# Reshaping a nanobody against a Chitinophaga relaxase

The surface covered by this nanobody was a patch of loops and adjoining helix, where hydrophobic side chains lay among exposed backbone groups and charged residues. It belonged to a relaxase/mobilisation nuclease domain-containing protein from Chitinophaga.

Target sequence: MISKVITGSGFYGTCRYICGNEQRSTVIAAEGVRDYSYKLMAHDFEAQRQIRPNKREAVFHGILSFYPGEMVNDEMLARIAKEYLQNLGITDTQFSVTRHDDKKHLHLHVIANLVNNNGRGIQTSYLGLKGKKTAQLLTKKYSLIPAVKKSLAQTNLSALNAEVATRYEIFTAVSGILPHASNLDSLIQALLKLGIDTKLKYKNASEELQGISFKKGVYCFKGSSVDRSFSLAGLQKNFIEKQQQAGRHITVPDVQEQRPKSCT

Starting nanobody: EVQLVESGGGLVQPGGSLTLSCAASGFTFTDYSMAWYRQAPGKKRELVAGIQVYGGANYMDSVKGRFTISRDNAKNSVYLQMNSLRAEDTAVYYCAARSALIPHSDIYWGQGTLVTVSS

All structures and effects came from computation, and none was measured in an experiment. Numbering runs sequentially along each chain rather than following an antibody scheme. Each round's replacements were made in the best design so far and judged against it.

## Round 1: L101Q + H104Y

In the binder's CDR3, Leu101 grazed target Pro68, while His104 hydrogen-bonded to the backbone of target Asp102, His105 and Leu106. Predicted affinity was higher, and both replacements were kept. Tyr104 packed against target residues 102–104 and bonded to the Lys104 backbone, while Gln101 brushed target Ala153 and its neighbors. Either could explain the gain.

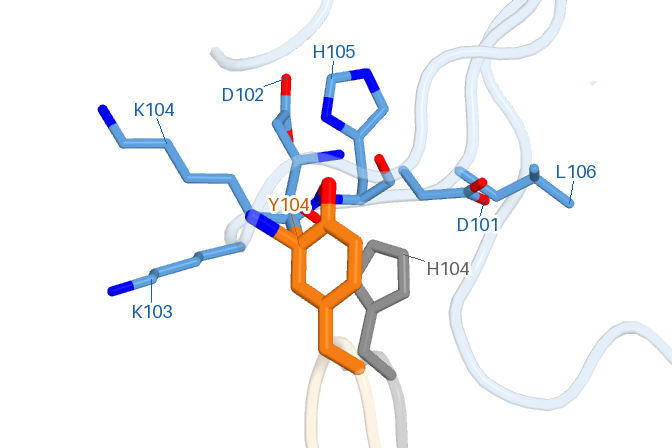
H104Y beside target Asp101 to Leu106, with the old side chain gray, the new one orange and target residues blue. Only one of the repeated predictions is pictured each time, with dashes for its possible hydrogen bonds; the description keeps to bonds found in a majority of the models.

## Round 2: M34W + Q52F + V53W

Met34 in CDR1 skimmed target Met71. In CDR2, Gln52 hydrogen-bonded to target Glu70 and packed against Ile145, which binder Val53 grazed. The variant was far inferior by the score. It could not be placed reliably, perhaps because three aromatic rings needed too much room.

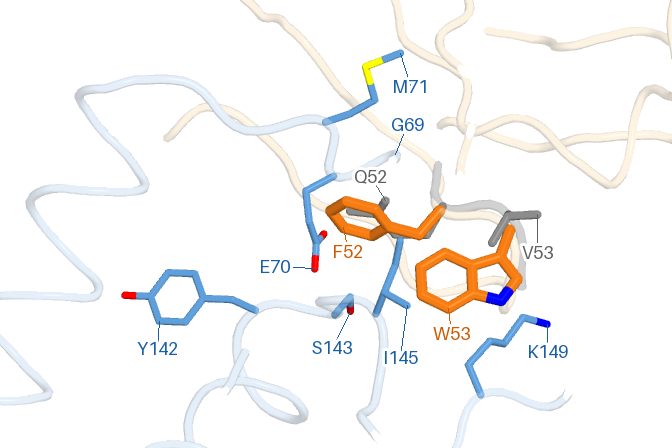
Q52F + V53W overlaid on the earlier pose, near target Glu70 and Ile145.

## Round 3: A100V + P103A

Ala100 and Pro103 in CDR3 made only light contacts, including with target Pro68. Predicted affinity was much lower, and no dependable pose emerged. Such slight contacts did not explain so large a loss.

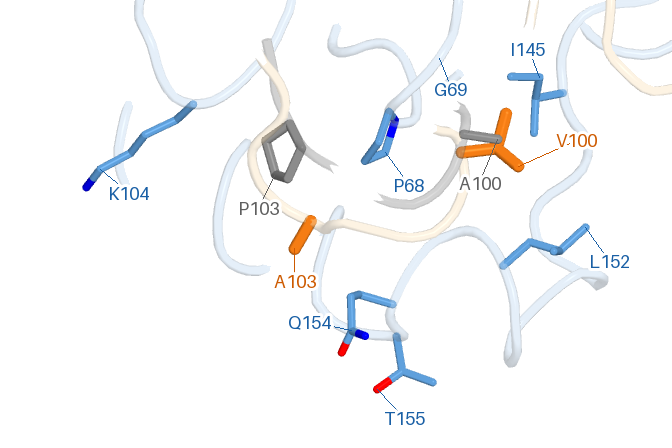
A100V + P103A near target Pro68, Gly69 and Lys104.

## Round 4: Q52N + A100V

Binder Gln52 engaged target Glu70 and Ile145, and Ala100 brushed target Pro68 and Gly69. This pair was predicted to bind better and was carried forward. Asn52 retained the Ile145 contact and bonded to the target's Ser143 backbone, while Val100 packed against target Tyr67 and Gly69. Binder Asn58 also gained bonds to target Asn73, although Ser99 lost its bond to Gly69. The shorter amide and the added hydrophobic surface may both have helped.

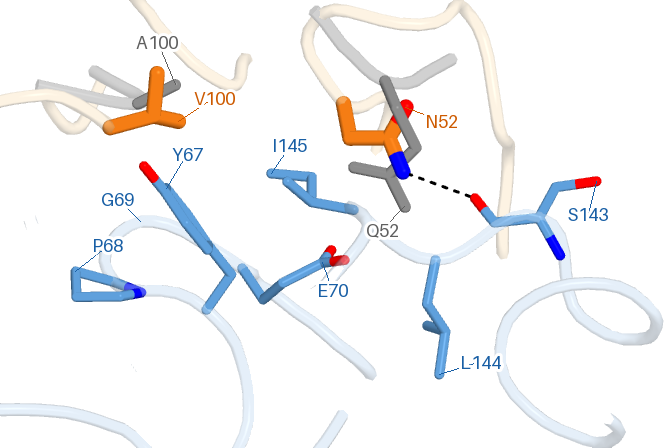
Q52N + A100V near target Tyr67, Gly69, Ser143 and Ile145.

## Round 5: G50P + N58L + Y104L

In CDR2, Gly50 grazed target Met71, and Asn58 bonded to the backbone of target Met71 and Asn73. Binder Tyr104 leaned on target Lys104. The result was far inferior by the score. All three new residues found packing partners, but leucine's side chain cannot hydrogen-bond, and binder Val53 and Tyr54 left target Ile145. The new packing probably failed to repay those losses.

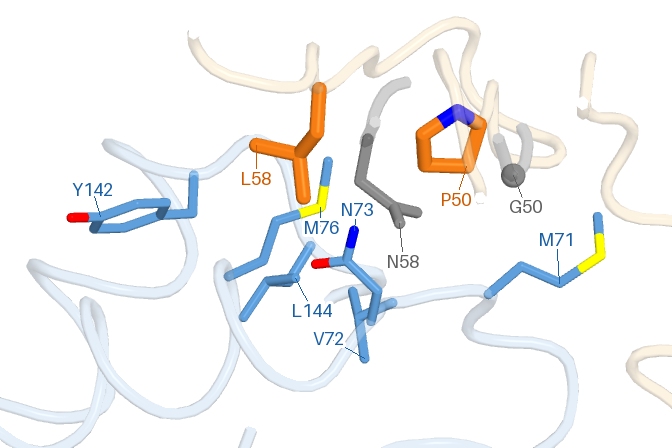
G50P + N58L near target Met71, Asn73 and Met76.

## Round 6: V53Y + G56N + D106E

In CDR2, Val53 rested on target Ile145 and Gly56 skimmed target Ser143. Asp106 in CDR3 had no steady partner. The variant was predicted to bind much worse and lacked a trustworthy pose. Extra bulk or the loss of glycine's flexibility may have distorted CDR2.

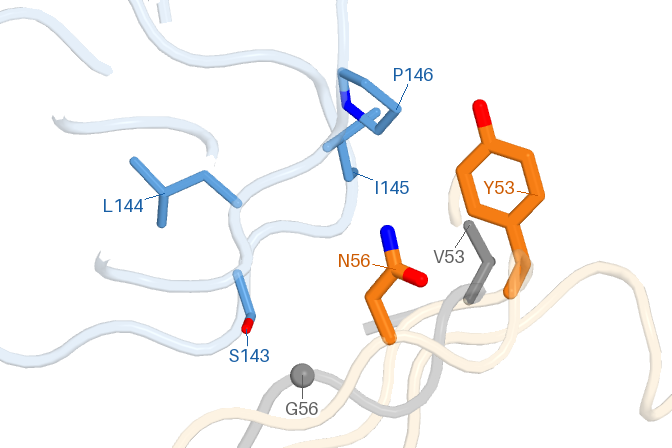
V53Y + G56N beside target Ser143 to Pro146.

## Round 7: V100A + Q101Y

Binder Val100 lay against target Tyr67 and Gly69, and Gln101 against target Leu152. Predicted affinity was lower. Ala100 made only glancing contacts, Tyr101 met target Gln154, and binder Asn58 lost its bonds to Asn73. Reduced packing at position 100 was one plausible cause.

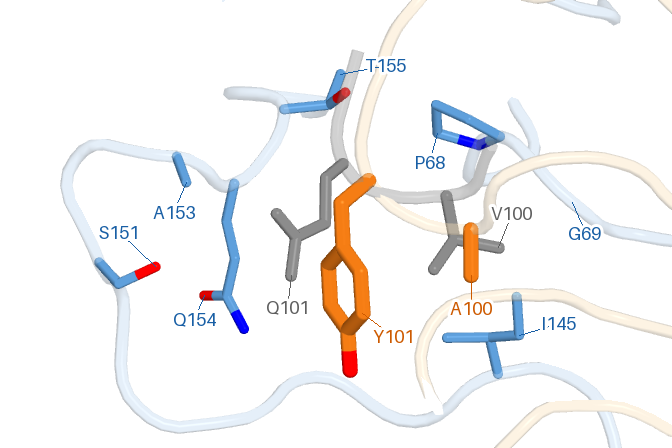
V100A + Q101Y near target Pro68, Gly69 and Gln154.

## Round 8: S33N + V100F + P103T

Ser33 in CDR1 bonded to the target's Gly69 backbone, while binder Val100 and Pro103 covered target Tyr67 to Gly69. By the score, this variant was far inferior. Asn33 preserved the bond, but Phe100 packed only against Tyr67, Thr103 had no lasting contact, and binder Gln101 left target Leu152. CDR3 probably fitted less snugly.

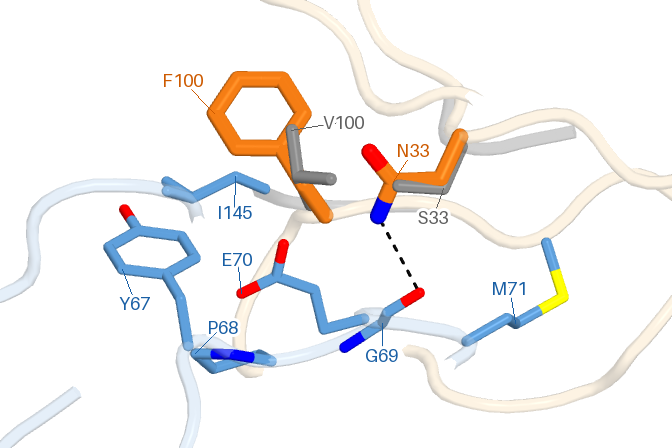
S33N + V100F beside target Tyr67 to Met71.

## Round 9: Y54G + P103A

Tyr54 in CDR2 covered target Ile145 and Pro146, and Pro103 sat against target Pro68. Predicted affinity was about the same, and the pair was not adopted. Gly54 had no steady contact and Ala103 only faint ones, so the contacts did not explain this tolerance.

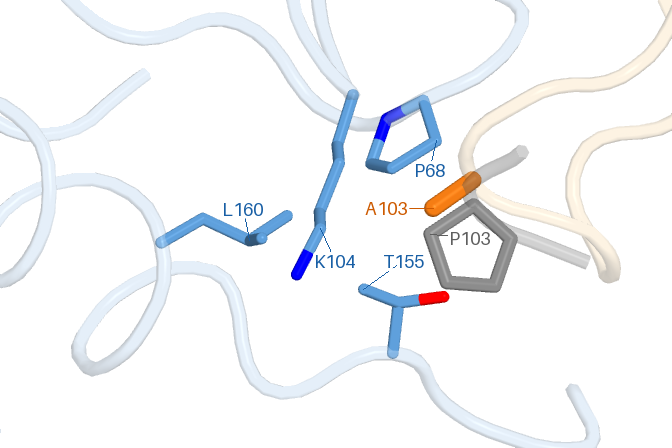
P103A near target Pro68, Lys104 and Thr155.

## Round 10: A35L + N52W + Y54K

Ala35 in CDR1 touched target Met71, while binder Asn52 and Tyr54 together engaged target Ser143, Ile145 and Pro146. The design was predicted to bind far worse. Its placement was uncertain, and, as in round 2, a large ring at position 52 may have crowded the interface.

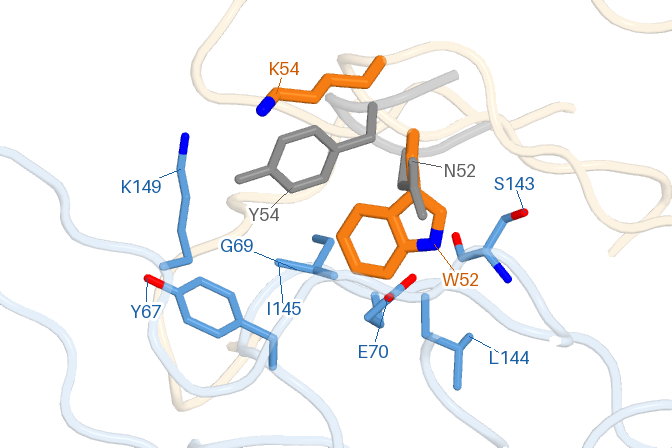
N52W + Y54K overlaid on the earlier pose, near target Ser143 and Ile145.

## Round 11: G56T + Y104W

Binder Gly56 brushed target Ser143, and Tyr104 rested on target Lys104. Predicted affinity was far lower. Thr56 still grazed Ser143, but the nanobody shifted, with Trp104 reaching a patch that included target Val72, Leu77 and Leu106. Binder Asn52 and Val53 lost target Ile145, suggesting that the larger ring was accommodated at CDR2's expense.

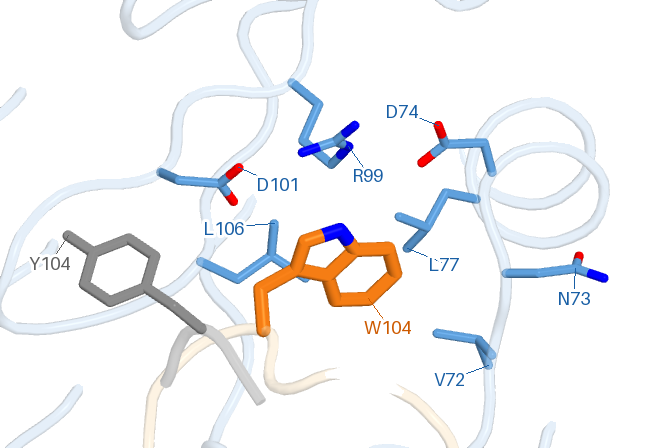
Y104W near target Val72, Leu77 and Leu106, with the old binder overlaid on the new pose.

## Round 12: V53P + Y54W + Y104H

Binder Val53 and Tyr54 shared target Ile145, Tyr54 also covered Pro146, and Tyr104 met target Lys104. The combination was superior by the score and became the best design so far. Pro53 had no steady contact, but Trp54 spanned target Ile145, Pro146 and Val148. The restored His104 bonded to the backbone of target Lys103 and Lys104. These gains may have outweighed lost contacts with target Asn73 and Tyr67.

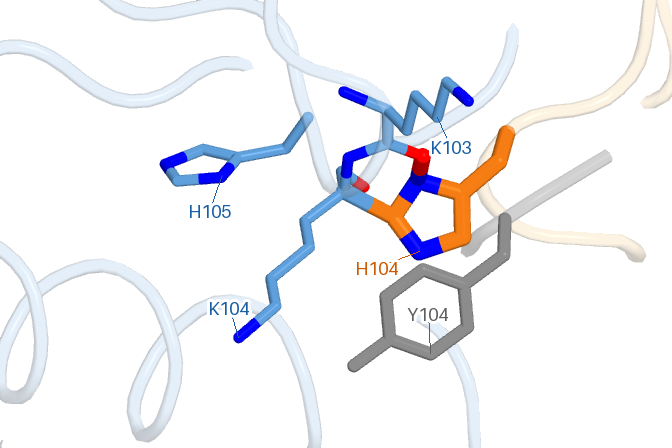
Y104H beside target Lys103, Lys104 and His105.

## Round 13: N58D + S99R

Binder Asn58 bonded to the target's Met71 backbone, and Ser99 in CDR3 again shared a backbone hydrogen bond with target Gly69. The pair was predicted to bind much worse. Asp58 bonded to the target's Asn73 backbone instead, and Arg99 only grazed Pro68 and Gly69. Losing the original bonds probably mattered, despite new contacts from binder Gln101.

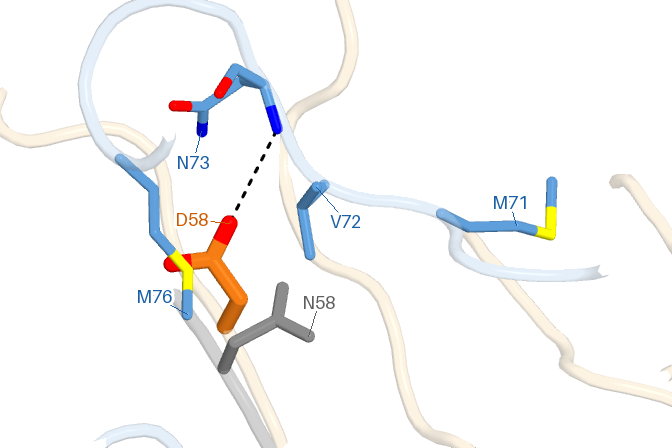
N58D near target Met71, Val72, Asn73 and Met76.

## Round 14: G50Y + N52T + W54V

Binder Gly50 skimmed target Met71, Asn52 bonded to target Ser143, and Trp54 covered target Ile145, Pro146 and Val148. The variant was inferior by the score. Tyr50 added packing and a bond to the target's Tyr142 backbone, but Thr52 lacked the Ser143 bond and Val54 reached only Pro146. Those losses may have outweighed the additions.

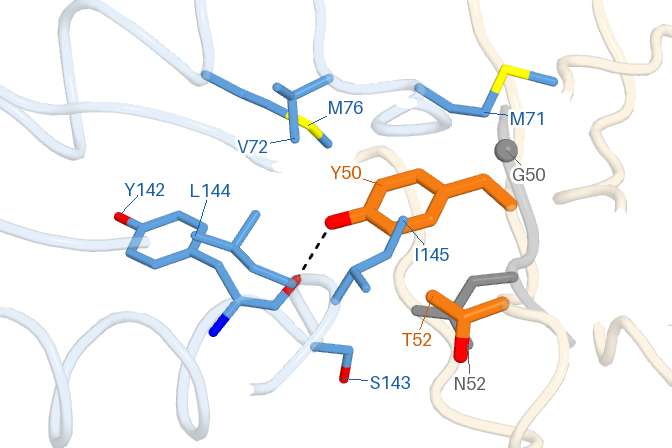
G50Y + N52T near target Met71, Tyr142, Ser143 and Ile145.

## Round 15: W54L + V100A

Binder Trp54 spanned target Ile145, Pro146 and Val148, whereas Val100 by now made only light contacts, including with target Gly69. Predicted affinity was lower. Leu54 met target Pro146 and Lys149, and Ala100 remained loosely engaged. Reduced hydrophobic coverage was a possible cause, though round 9 cautioned against blaming position 54 alone.

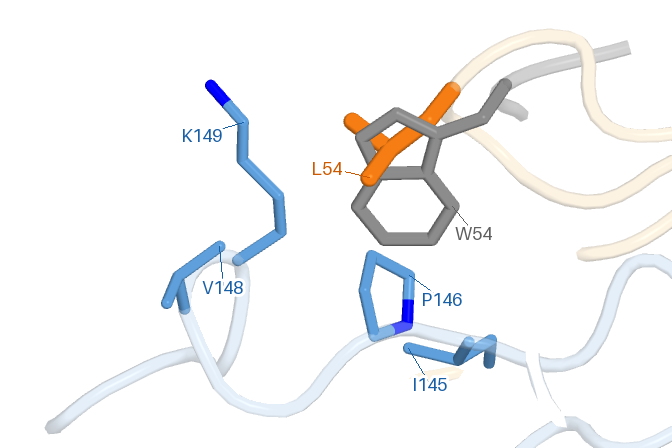
W54L beside target Ile145, Pro146, Val148 and Lys149.

## Round 16: N52M + S99F

Binder Asn52 and Ser99 hydrogen-bonded to the target backbone at Ser143 and Gly69, respectively. The variant was predicted to bind far worse, with no reliable pose. Larger, nonpolar side chains may have prevented the close approach these bonds require.

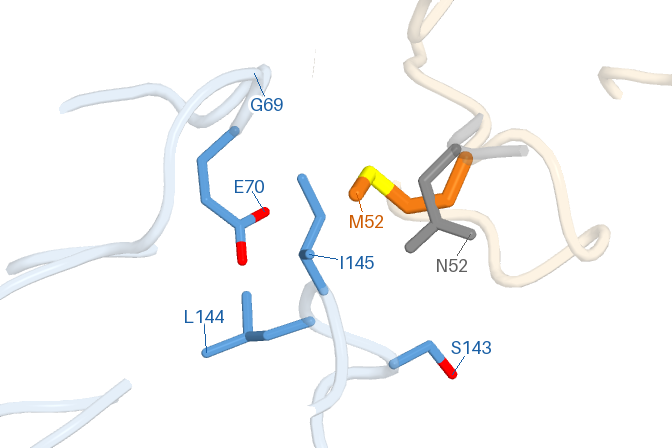
N52M overlaid on the earlier pose, near target Glu70, Ser143 and Ile145.

## Round 17: A35W + N58Y + A97F

Binder Ala35, Asn58 and, more faintly, Ala97 in CDR3 all contacted target Met71. Predicted affinity was much lower. No convincing complex emerged, plausibly because three aromatic side chains competed for space around one methionine.

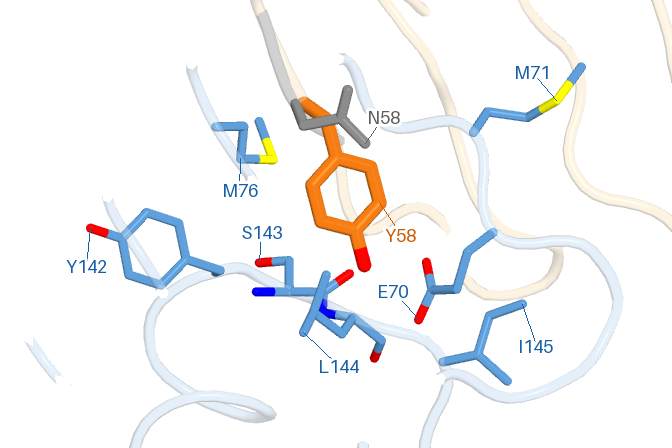
N58Y overlaid on the earlier pose, near target Met71, Met76 and Tyr142.

## What this target wants from a binder

The best design overall came from round 12. It carried Q52N + V53P + Y54W + A100V + L101Q and was far superior to the start by the score, with moderate confidence in its predicted interface.

Final nanobody: EVQLVESGGGLVQPGGSLTLSCAASGFTFTDYSMAWYRQAPGKKRELVAGINPWGGANYMDSVKGRFTISRDNAKNSVYLQMNSLRAEDTAVYYCAARSVQIPHSDIYWGQGTLVTVSS

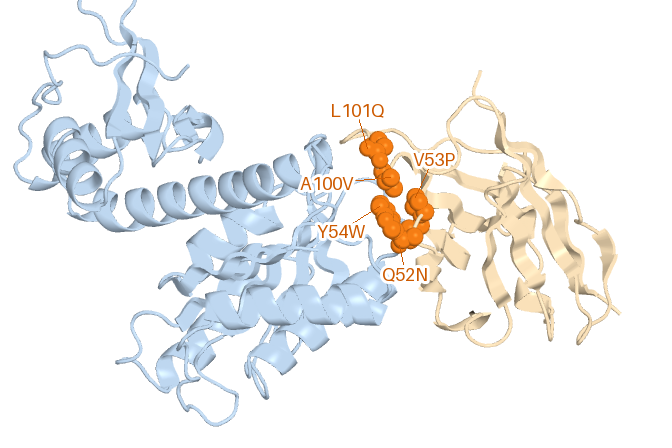
The final complex, with the target pale blue, the binder pale orange and side chains that differ from the start as orange spheres.

The predictions favored compact polar residues that hydrogen-bonded to the target's backbone. Binder Ser33 and Ser99 met Gly69, Asn52 met Ser143, Asn58 met Met71, and His104 met Lys103 and Lys104. Packing centered on target Met71, surrounded by binder Ala35, Tyr37, Arg98 and Ile107. In the framework, Leu47 lay against target Val72, and Asp61 formed a salt bridge with target Arg79.

The favored combinations also placed tryptophan at binder position 54, over target Ile145, Pro146 and Val148, and a modest hydrophobe, valine, at 100. The predictions disfavored combinations with bulk near target Met71, large nonpolar residues at binder position 52, large residues at 99, or tryptophan at 104. Because every round combined replacements, these preferences for individual positions remained inferences.